Substitutions in a minibinder against a Sulfurimonas DUF5666 protein

The surface covered by this binder was a stretch of beta strands and adjoining loops on a DUF5666 domain-containing protein from Sulfurimonas. It mixed tyrosines and aliphatic side chains with charged groups, most of them acidic.

Target sequence: MAFRVTTQGELHNLDIVAGQQYQIRYINKDYYNGEETIEEGMGTAIITDGNIYFSVVDPYGMDKLVMQVQVIQR

Starting minibinder, 94 residues: KLKKFTKKRKRKIKKYNKKFDRLTKRVFKELGLDDYDNLSNAEAKAFVAAIESIVGFTDEIEYYFYYYLRSTFSKPTRQKILVYLYRGRLLRQQ

Predicted complex (target, then binder):
């Protein structure tokens, strides 16, 4: 399943605050079987050198950093 | 719900943790670092660059390195390291 990545320009227009959590959709690569799945969950915003990243917990409970996300506004 | 690892995957986690712990101790000594819980962004960048120069990261190896980071570093330090790992991954994919 494909989703639309919220660009860095669009993220800056959303007034993302470092340390705040946002509902996001992202692609997680399952190393065990090589499958990519679309996951949804809370991501914590990290801003470094003007770039916005999100810290997520993957289905195995591992912290990951993702940049190509869809921010879900509700 | 969290997914569970097979026995094979759990053994790999243990093996990689031991390898990465030895490597991290070496790199920390070379960089003059002694506090796993208090890295600046510059120190995290240097740590990642040093590790990447020694380890040929594949997706598999990087995934197990993420497990090691969770077991070894505090969350704030881990997040700094993850930024520079992610940026290095993007460069490797060019």
């Amino acid at each position: 399943m494909a989703f639309r990545v919220t660009t860095q320009g669009e993220l800056h227009n959303l007034d993302i605050v470092a340390g705040q959590q946002y509902q996001i959709r992202y692609i997680n690569k399952d190393y065990y079987n090589g499958e990519e799945t679309i996951e949804e969950g809370m991501g914590t915003a990290i801003i470094t050198d003007g770039n916005i990243y999100f810290s997520v917990v993957d289905p195995y409970g591992m912290d990951k950093l993702v940049m190509q996300v869809q921010v879900i506004q509700r | 719900k969290l997914k569970k690892f097979t026995k094979k995957r759990k053994r790999k986690i243990k093996k990689y943790n031991k390898k990465f712990d030895r490597l991290t101790k070496r790199v920390f000594k070379e960089l003059g670092l002694d506090d796993y819980d208090n890295l600046s962004n510059a120190e995290a960048k240097a740590f990642v660059a040093a590790i990447e120069s020694i380890v040929g990261f594949t997706d598999e190896i990087e995934y197990y390195f993420y497990y090691y980071l969770r077991s070894t570093f505090s969350k704030p330090t881990r997040q700094k390291i993850l930024v520079y790992l992610y940026r290095g991954r993007l460069l490797r994919q060019q």

All structures and changes in binding came from computation, and none was measured. Each step made one or two substitutions in the template, meaning the best design up to that point, and was compared with it. Substituted residues always belonged to the binder.

Step 1. Phenylalanine in place of Tyr67, in helix 3, left the ranking about the same. The substitution removed only a hydroxyl group. Neither design could be placed reliably on the target, so there were no contacts to interpret, and the starting design remained the template.

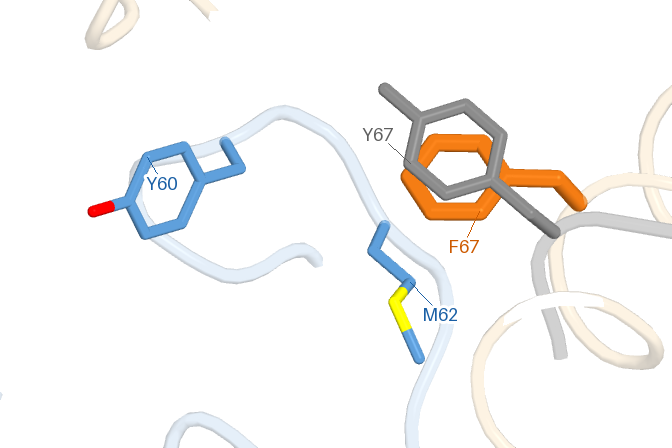
Phenylalanine in place of Tyr67, with the old side chain in gray, the new one in orange, and target Tyr60 and Met62 in blue. The close-ups each come from a single predicted structure, whose polar contacts are dashed; some don't hold up in repeat predictions, and the text doesn't count them.

Step 2. With asparagine in place of Arg70 in helix 3 and isoleucine in place of Tyr86 in helix 4, the design ranked far better and became the template. A well-defined pose appeared: Asn70 lay against target Met62 and Asp63 and hydrogen-bonded to the Asp63 backbone, while Ile86 met target Leu65. Smaller side chains may have let the helices settle onto the strands, though neither substitution was tested alone.

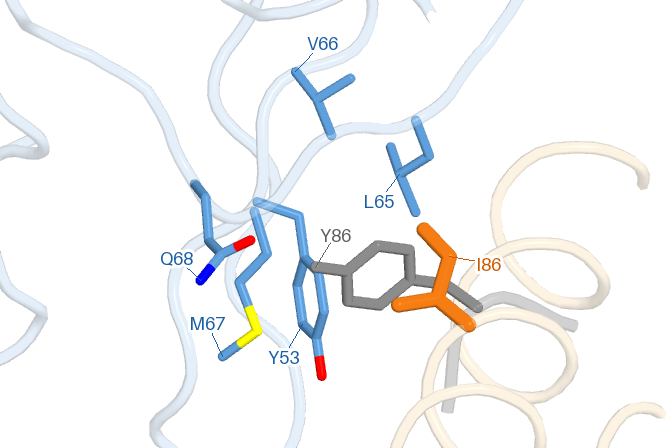
Isoleucine in place of Tyr86, with target Tyr53, Leu65, Val66 and Met67.

Step 3. Leucine in place of Tyr63 and glutamine in place of Asn70, both in helix 3, scored below the template. Gln70 kept the contacts of the asparagine. Leu63 still touched target Tyr31 and Tyr32 but could not reproduce the tyrosine's hydrogen bond to target Asp30, which made position 63 the likelier source of the loss.

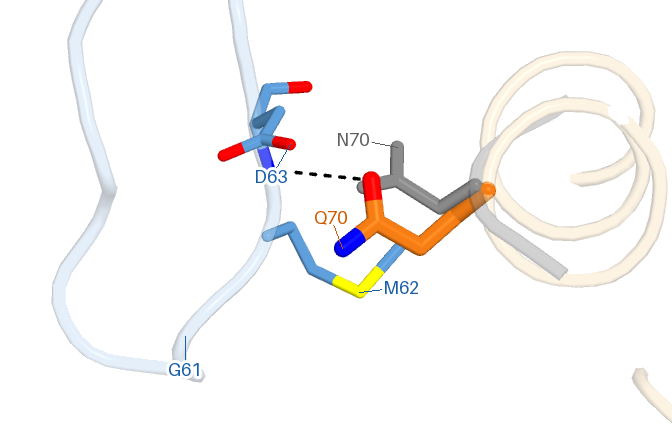
Glutamine in place of Asn70, with target Gly61, Met62 and Asp63.

Step 4. The modelled interaction got stronger with glutamine in place of Arg87, in helix 4, and the substitution was carried forward. A salt bridge to target Asp49 gave way to hydrogen bonds with both Asp49 and Tyr53 of the target. The shorter, neutral amide apparently fitted this polar pair better than the long, charged arginine.

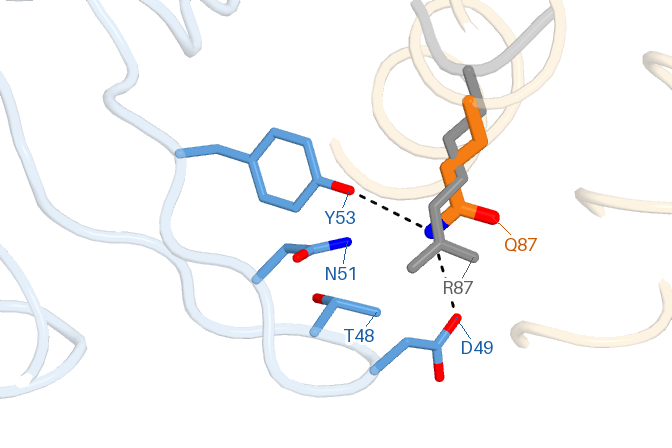
Glutamine in place of Arg87, with target Thr48, Asp49, Asn51 and Tyr53.

Step 5. Arginine in place of Tyr63 made a poorer predicted binder. It rested against target Lys29 and Tyr31, losing the hydrogen bond to target Asp30 and forming no salt bridge in return. Binder Tyr66 and Tyr67 picked up contacts with the target's Tyr31 loop, but these evidently did not compensate.

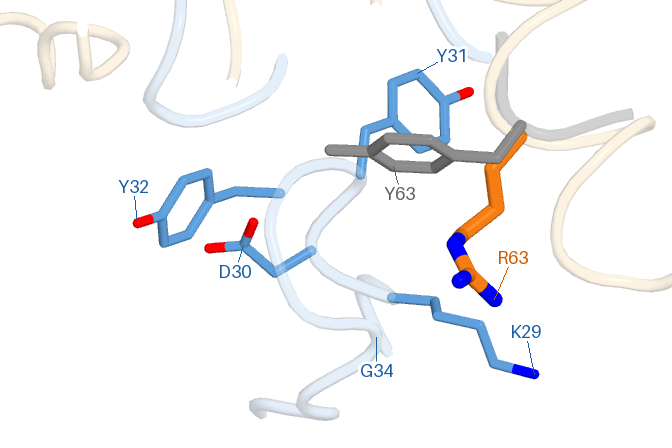
Arginine in place of Tyr63, with target Lys29, Asp30, Tyr31 and Tyr32.

Step 6. Glutamine in place of Tyr63 scored above the template and was kept. It preserved the hydrogen bond to target Asp30 and the contact with target Tyr31, and added a hydrogen bond to the Tyr31 backbone. Nearby, binder Tyr66 gained a hydrogen bond to target Asp58 and contact with Met62. An amide can both donate and accept hydrogen bonds, which probably suited this loop edge.

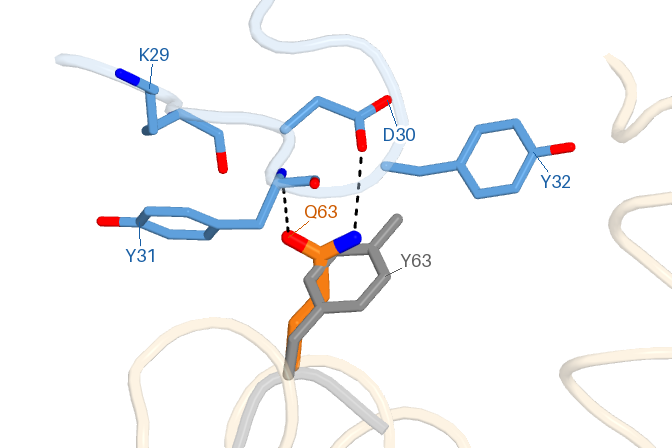
Glutamine in place of Tyr63, with target Lys29, Asp30, Tyr31 and Tyr32.

Step 7. Tyrosine in place of Lys3, in the N-terminal loop, together with histidine in place of Gln63, ranked far worse. Tyr3 retained the contacts with target Pro59 and Tyr60 but lost the salt bridge to Glu35. His63 touched target Asp30 and Tyr31 without hydrogen-bonding to either, and binder Tyr66 lost its bond to target Asp58. Either substitution could have caused the drop.

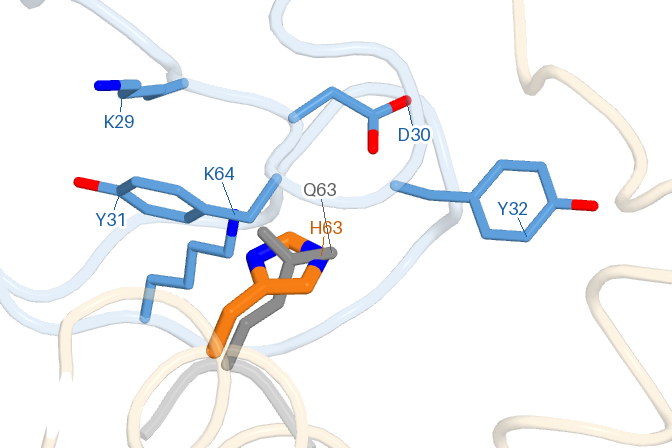
Histidine in place of Gln63, with target Asp30, Tyr31, Tyr32 and Lys64.

Step 8. The modelled interaction became much weaker with tyrosine in place of Asp59 in helix 3 and asparagine in place of Tyr84 in helix 4. Position 59 still lay against target Tyr31, while position 84 lost only glancing contact with target Thr48 and Asp49. Binder Tyr66 also let go of target Asp58 and Met62. The contacts at the substituted sites did not explain so large a fall.

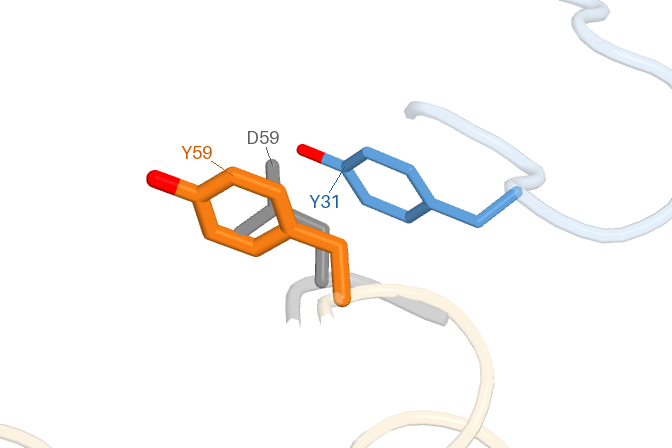
Tyrosine in place of Asp59, with target Tyr31.

Step 9. Arginine in place of Lys4, in the N-terminal loop, scored about level with the template and was not adopted. Both side chains were positively charged and only grazed target Tyr60. Binder Tyr66 lost its contact with target Met62 at no evident cost.

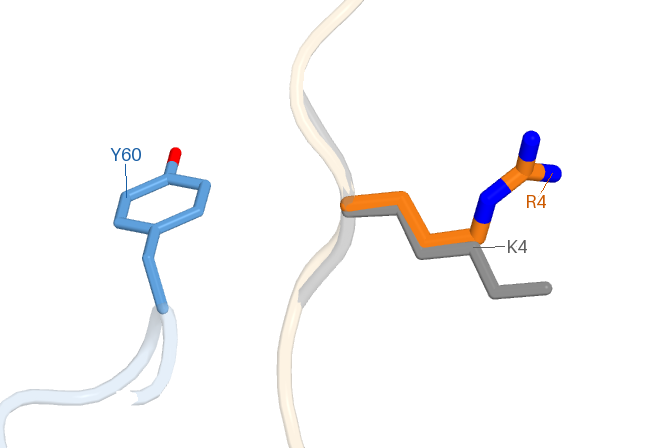
Arginine in place of Lys4, with target Tyr60.

Step 10. Glutamine in place of Arg9 in helix 1 and alanine in place of Val83 in helix 4 gave a far poorer predicted binder. Gln9 lacked the salt bridge to target Asp30. Ala83 stayed on target Thr48 and Tyr53, with a backbone hydrogen bond to the latter, but no longer reached Leu65. Binder Tyr66 and Gln87 lost hydrogen bonds, although Tyr84 gained contacts. Thinner hydrophobic packing was a plausible cause, but this pair could not establish it.

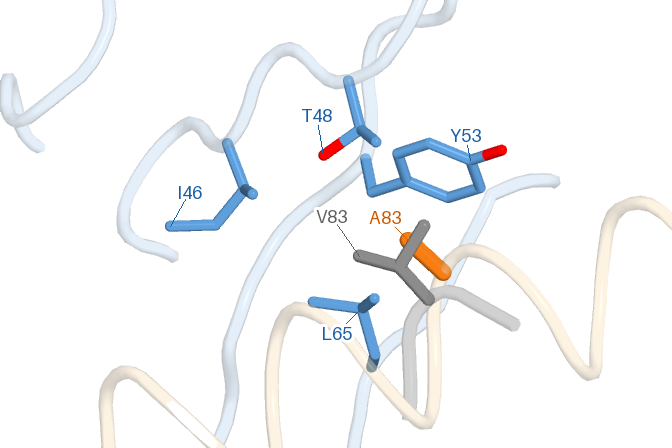
Alanine in place of Val83, with target Ile46, Thr48, Tyr53 and Leu65.

Step 11. Methionine in place of Gln79 and glutamine in place of Leu82, both in helix 4, ranked better and entered the template together. Met79 gave up a hydrogen bond to target Ser55 but spread across Ile46, Ser55, Asp63 and Lys64. Gln82 kept the leucine's contacts with target Lys64 and Leu65 while adding hydrogen bonds to the backbone of Asp63 and Leu65. Binder Lys75 also gained a salt bridge to target Asp63. Broader packing, the new polar bonds or both may have helped.

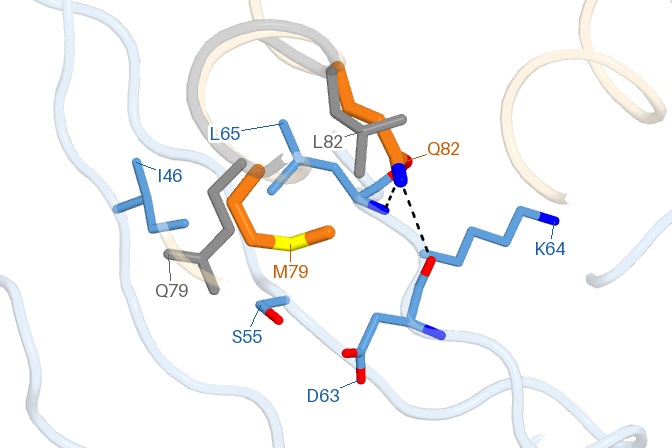
Methionine in place of Gln79 and glutamine in place of Leu82, with target Ile46, Ser55, Asp63, Lys64 and Leu65.

Step 12. With tyrosine in place of Arg9, the design scored far below the template. Tyr9 stayed against target Tyr32 and bonded to its backbone, while binder Lys3 took over the salt bridge to target Asp30. Binder Gln63 lost its hydrogen bond to that aspartate, and binder Phe5 and Lys12 lost packing contacts. The bulky ring may therefore have disturbed the surrounding interface.

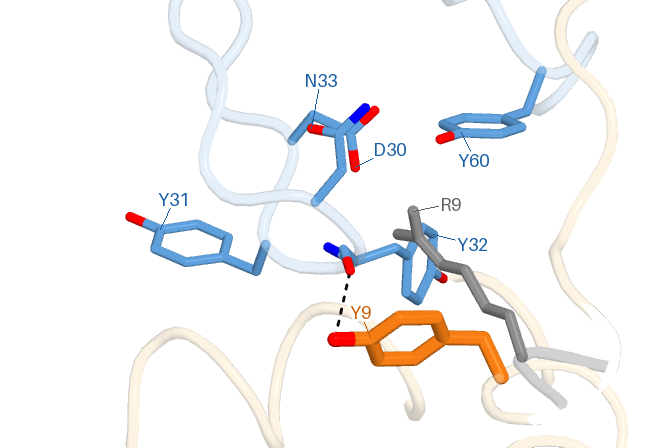
Tyrosine in place of Arg9, with target Asp30, Tyr31, Tyr32 and Tyr60.

Step 13. Tryptophan in place of Lys3 and threonine in place of Val83 greatly weakened the modelled interaction. Trp3 added contact with target Thr37 but forfeited the salt bridge to Glu35. Thr83, similar to valine in size but more polar, lost contact with target Leu65. These losses echoed steps 7 and 10, and again their shares could not be separated.

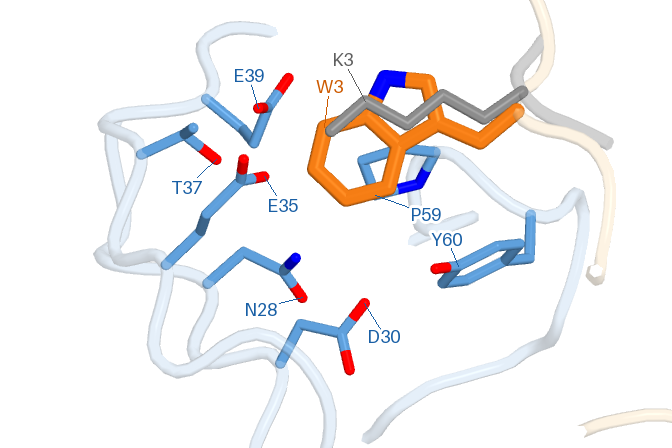
Tryptophan in place of Lys3, with target Glu35, Thr37, Pro59 and Tyr60.

Step 14. The design with tryptophan in place of Lys4 and valine in place of Gln63 ranked far worse. Trp4, like the lysine, only brushed target Tyr60. Val63 still touched target Tyr31, but its nonpolar side chain could not hydrogen-bond to Asp30 or the Tyr31 backbone. That fitted the earlier results at position 63, although binder Lys3 also lost its salt bridge and the tryptophan may have contributed.

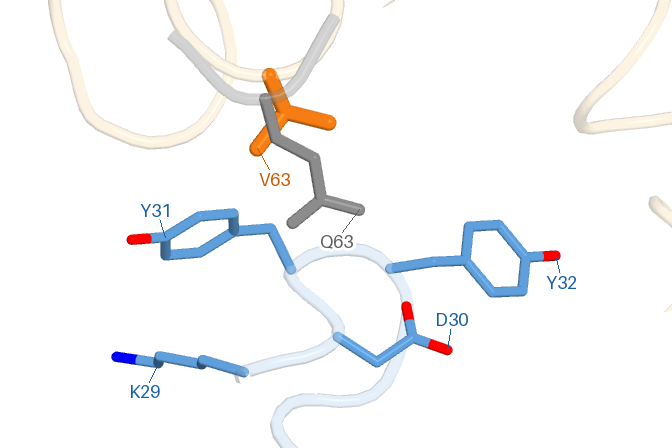
Valine in place of Gln63, with target Lys29, Asp30, Tyr31 and Tyr32.

Step 15. Aspartate in place of Tyr67 produced a much poorer predicted binder. Asp67 kept contact with target Met62 and gained a hydrogen bond to Tyr32, but binder Gln63, one helical turn away, lost its bonds to target Asp30 and Tyr31. A carboxylate was probably a poor replacement for an aromatic ring beside a methionine on an already acidic surface.

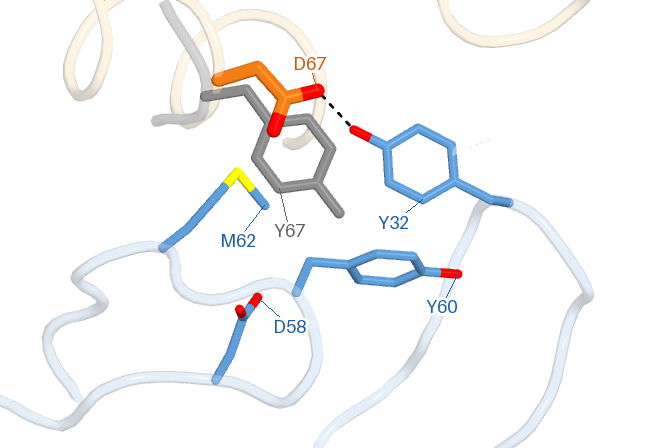
Aspartate in place of Tyr67, with target Tyr32, Asp58, Tyr60 and Met62.

Step 16. Lysine in place of Tyr84, combined with phenylalanine in place of Gln87, scored below the template. Position 84 had little contact before or after. Phe87 merely skimmed target Asn51 and Tyr53, and the glutamine's hydrogen bonds to target Asp49 and Tyr53 were gone. Their loss seemed the simplest explanation, though the salt bridge from binder Lys75 disappeared too.

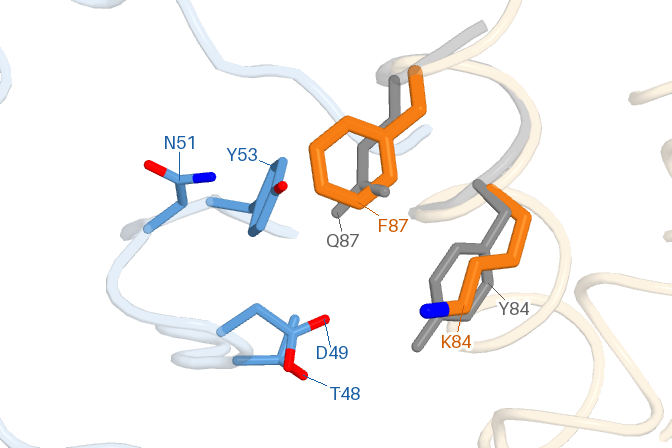
Phenylalanine in place of Gln87 and lysine in place of Tyr84, with target Thr48, Asp49, Asn51 and Tyr53.

Step 17. With glutamine in place of Arg9 and glutamate in place of Ile86, the modelled interaction got far weaker. Gln9 again lacked the salt bridge to target Asp30. Ile86 had covered target Tyr53, Leu65, Val66 and Met67, whereas Glu86 touched only Met67, and binder Gln87 lost its bond to target Asp49. Burying a charge is costly, so glutamate probably suited this hydrophobic patch badly.

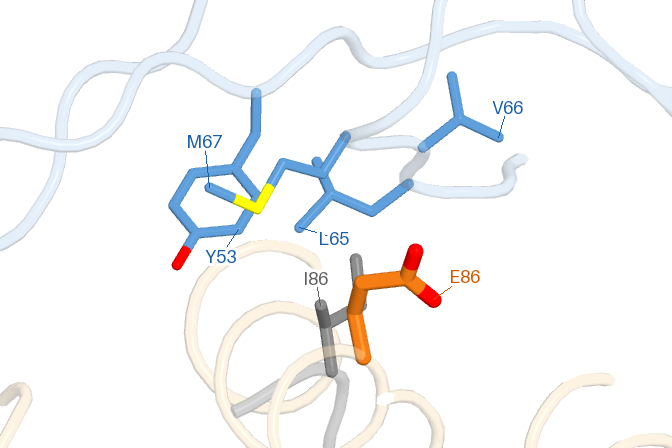
Glutamate in place of Ile86, with target Tyr53, Leu65, Val66 and Met67.

Step 18. Glutamine in place of Arg9, on its own, ranked about the same, and the template was retained. Gln9 stayed against target Tyr32 and traded the Asp30 salt bridge for a hydrogen bond to target Tyr60. The bridge thus appeared dispensable. This pointed to Glu86 as the cause in step 17 and, less firmly because the template differed, to Ala83 in step 10.

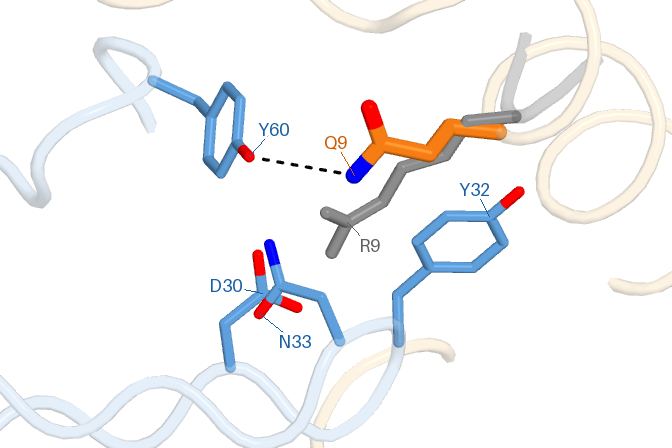
Glutamine in place of Arg9, with target Asp30, Tyr32, Asn33 and Tyr60.

The best design overall was the template from step 11, which differed from the start by carrying Gln63, Asn70, Met79, Gln82, Ile86 and Gln87. It ranked far better than the start, and its interface was predicted with confidence.

Final sequence: KLKKFTKKRKRKIKKYNKKFDRLTKRVFKELGLDDYDNLSNAEAKAFVAAIESIVGFTDEIEQYFYYYLNSTFSKPTRMKIQVYLIQGRLLRQQ

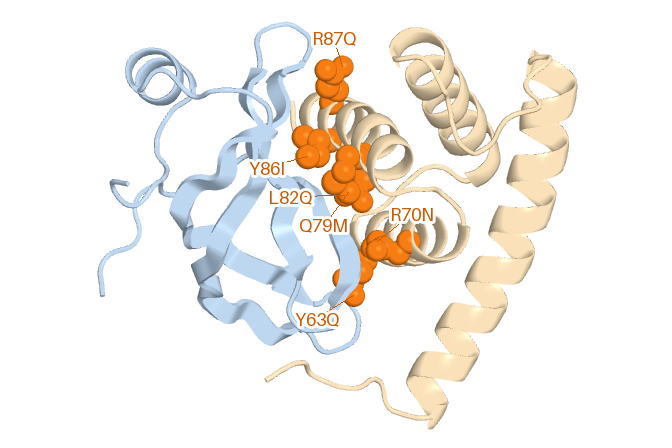
The whole final complex, with the target in pale blue, the binder in pale orange and the side chains that differ from the start as orange spheres.

On helix 4, the predictions favored branched, nonpolar side chains at positions 83 and 86, over target Tyr53 and Leu65. Around them they favored neutral amides: Gln87 for target Asp49 and Tyr53, and Gln82 and helix 3's Asn70 for the target backbone around Asp63, with binder Met79 packed alongside. The evidence for Asn70, Met79 and Gln82 came only from paired substitutions.

At the target's Asp30 and Tyr31, the clearest predicted preference was for glutamine at binder position 63, and every variant that lost this position's hydrogen bond to Asp30 ranked worse. The best design also kept an aromatic ring at position 67 against target Met62, and Lys3 opposite target Glu35, although that lysine was never varied alone. Position 9 accepted arginine or glutamine, and position 4 lysine or arginine.

The predictions disfavored acidic residues at binder positions 67 and 86, tyrosine at 9 and arginine at 63. Paired substitutions also argued against a smaller or more polar residue at 83, nonpolar residues or histidine at 63, aromatic rings at 3 and 87, and the combination of Tyr59 with Asn84. Overall, they favored close packing on the hydrophobic patch and well-placed amide hydrogen bonds around it.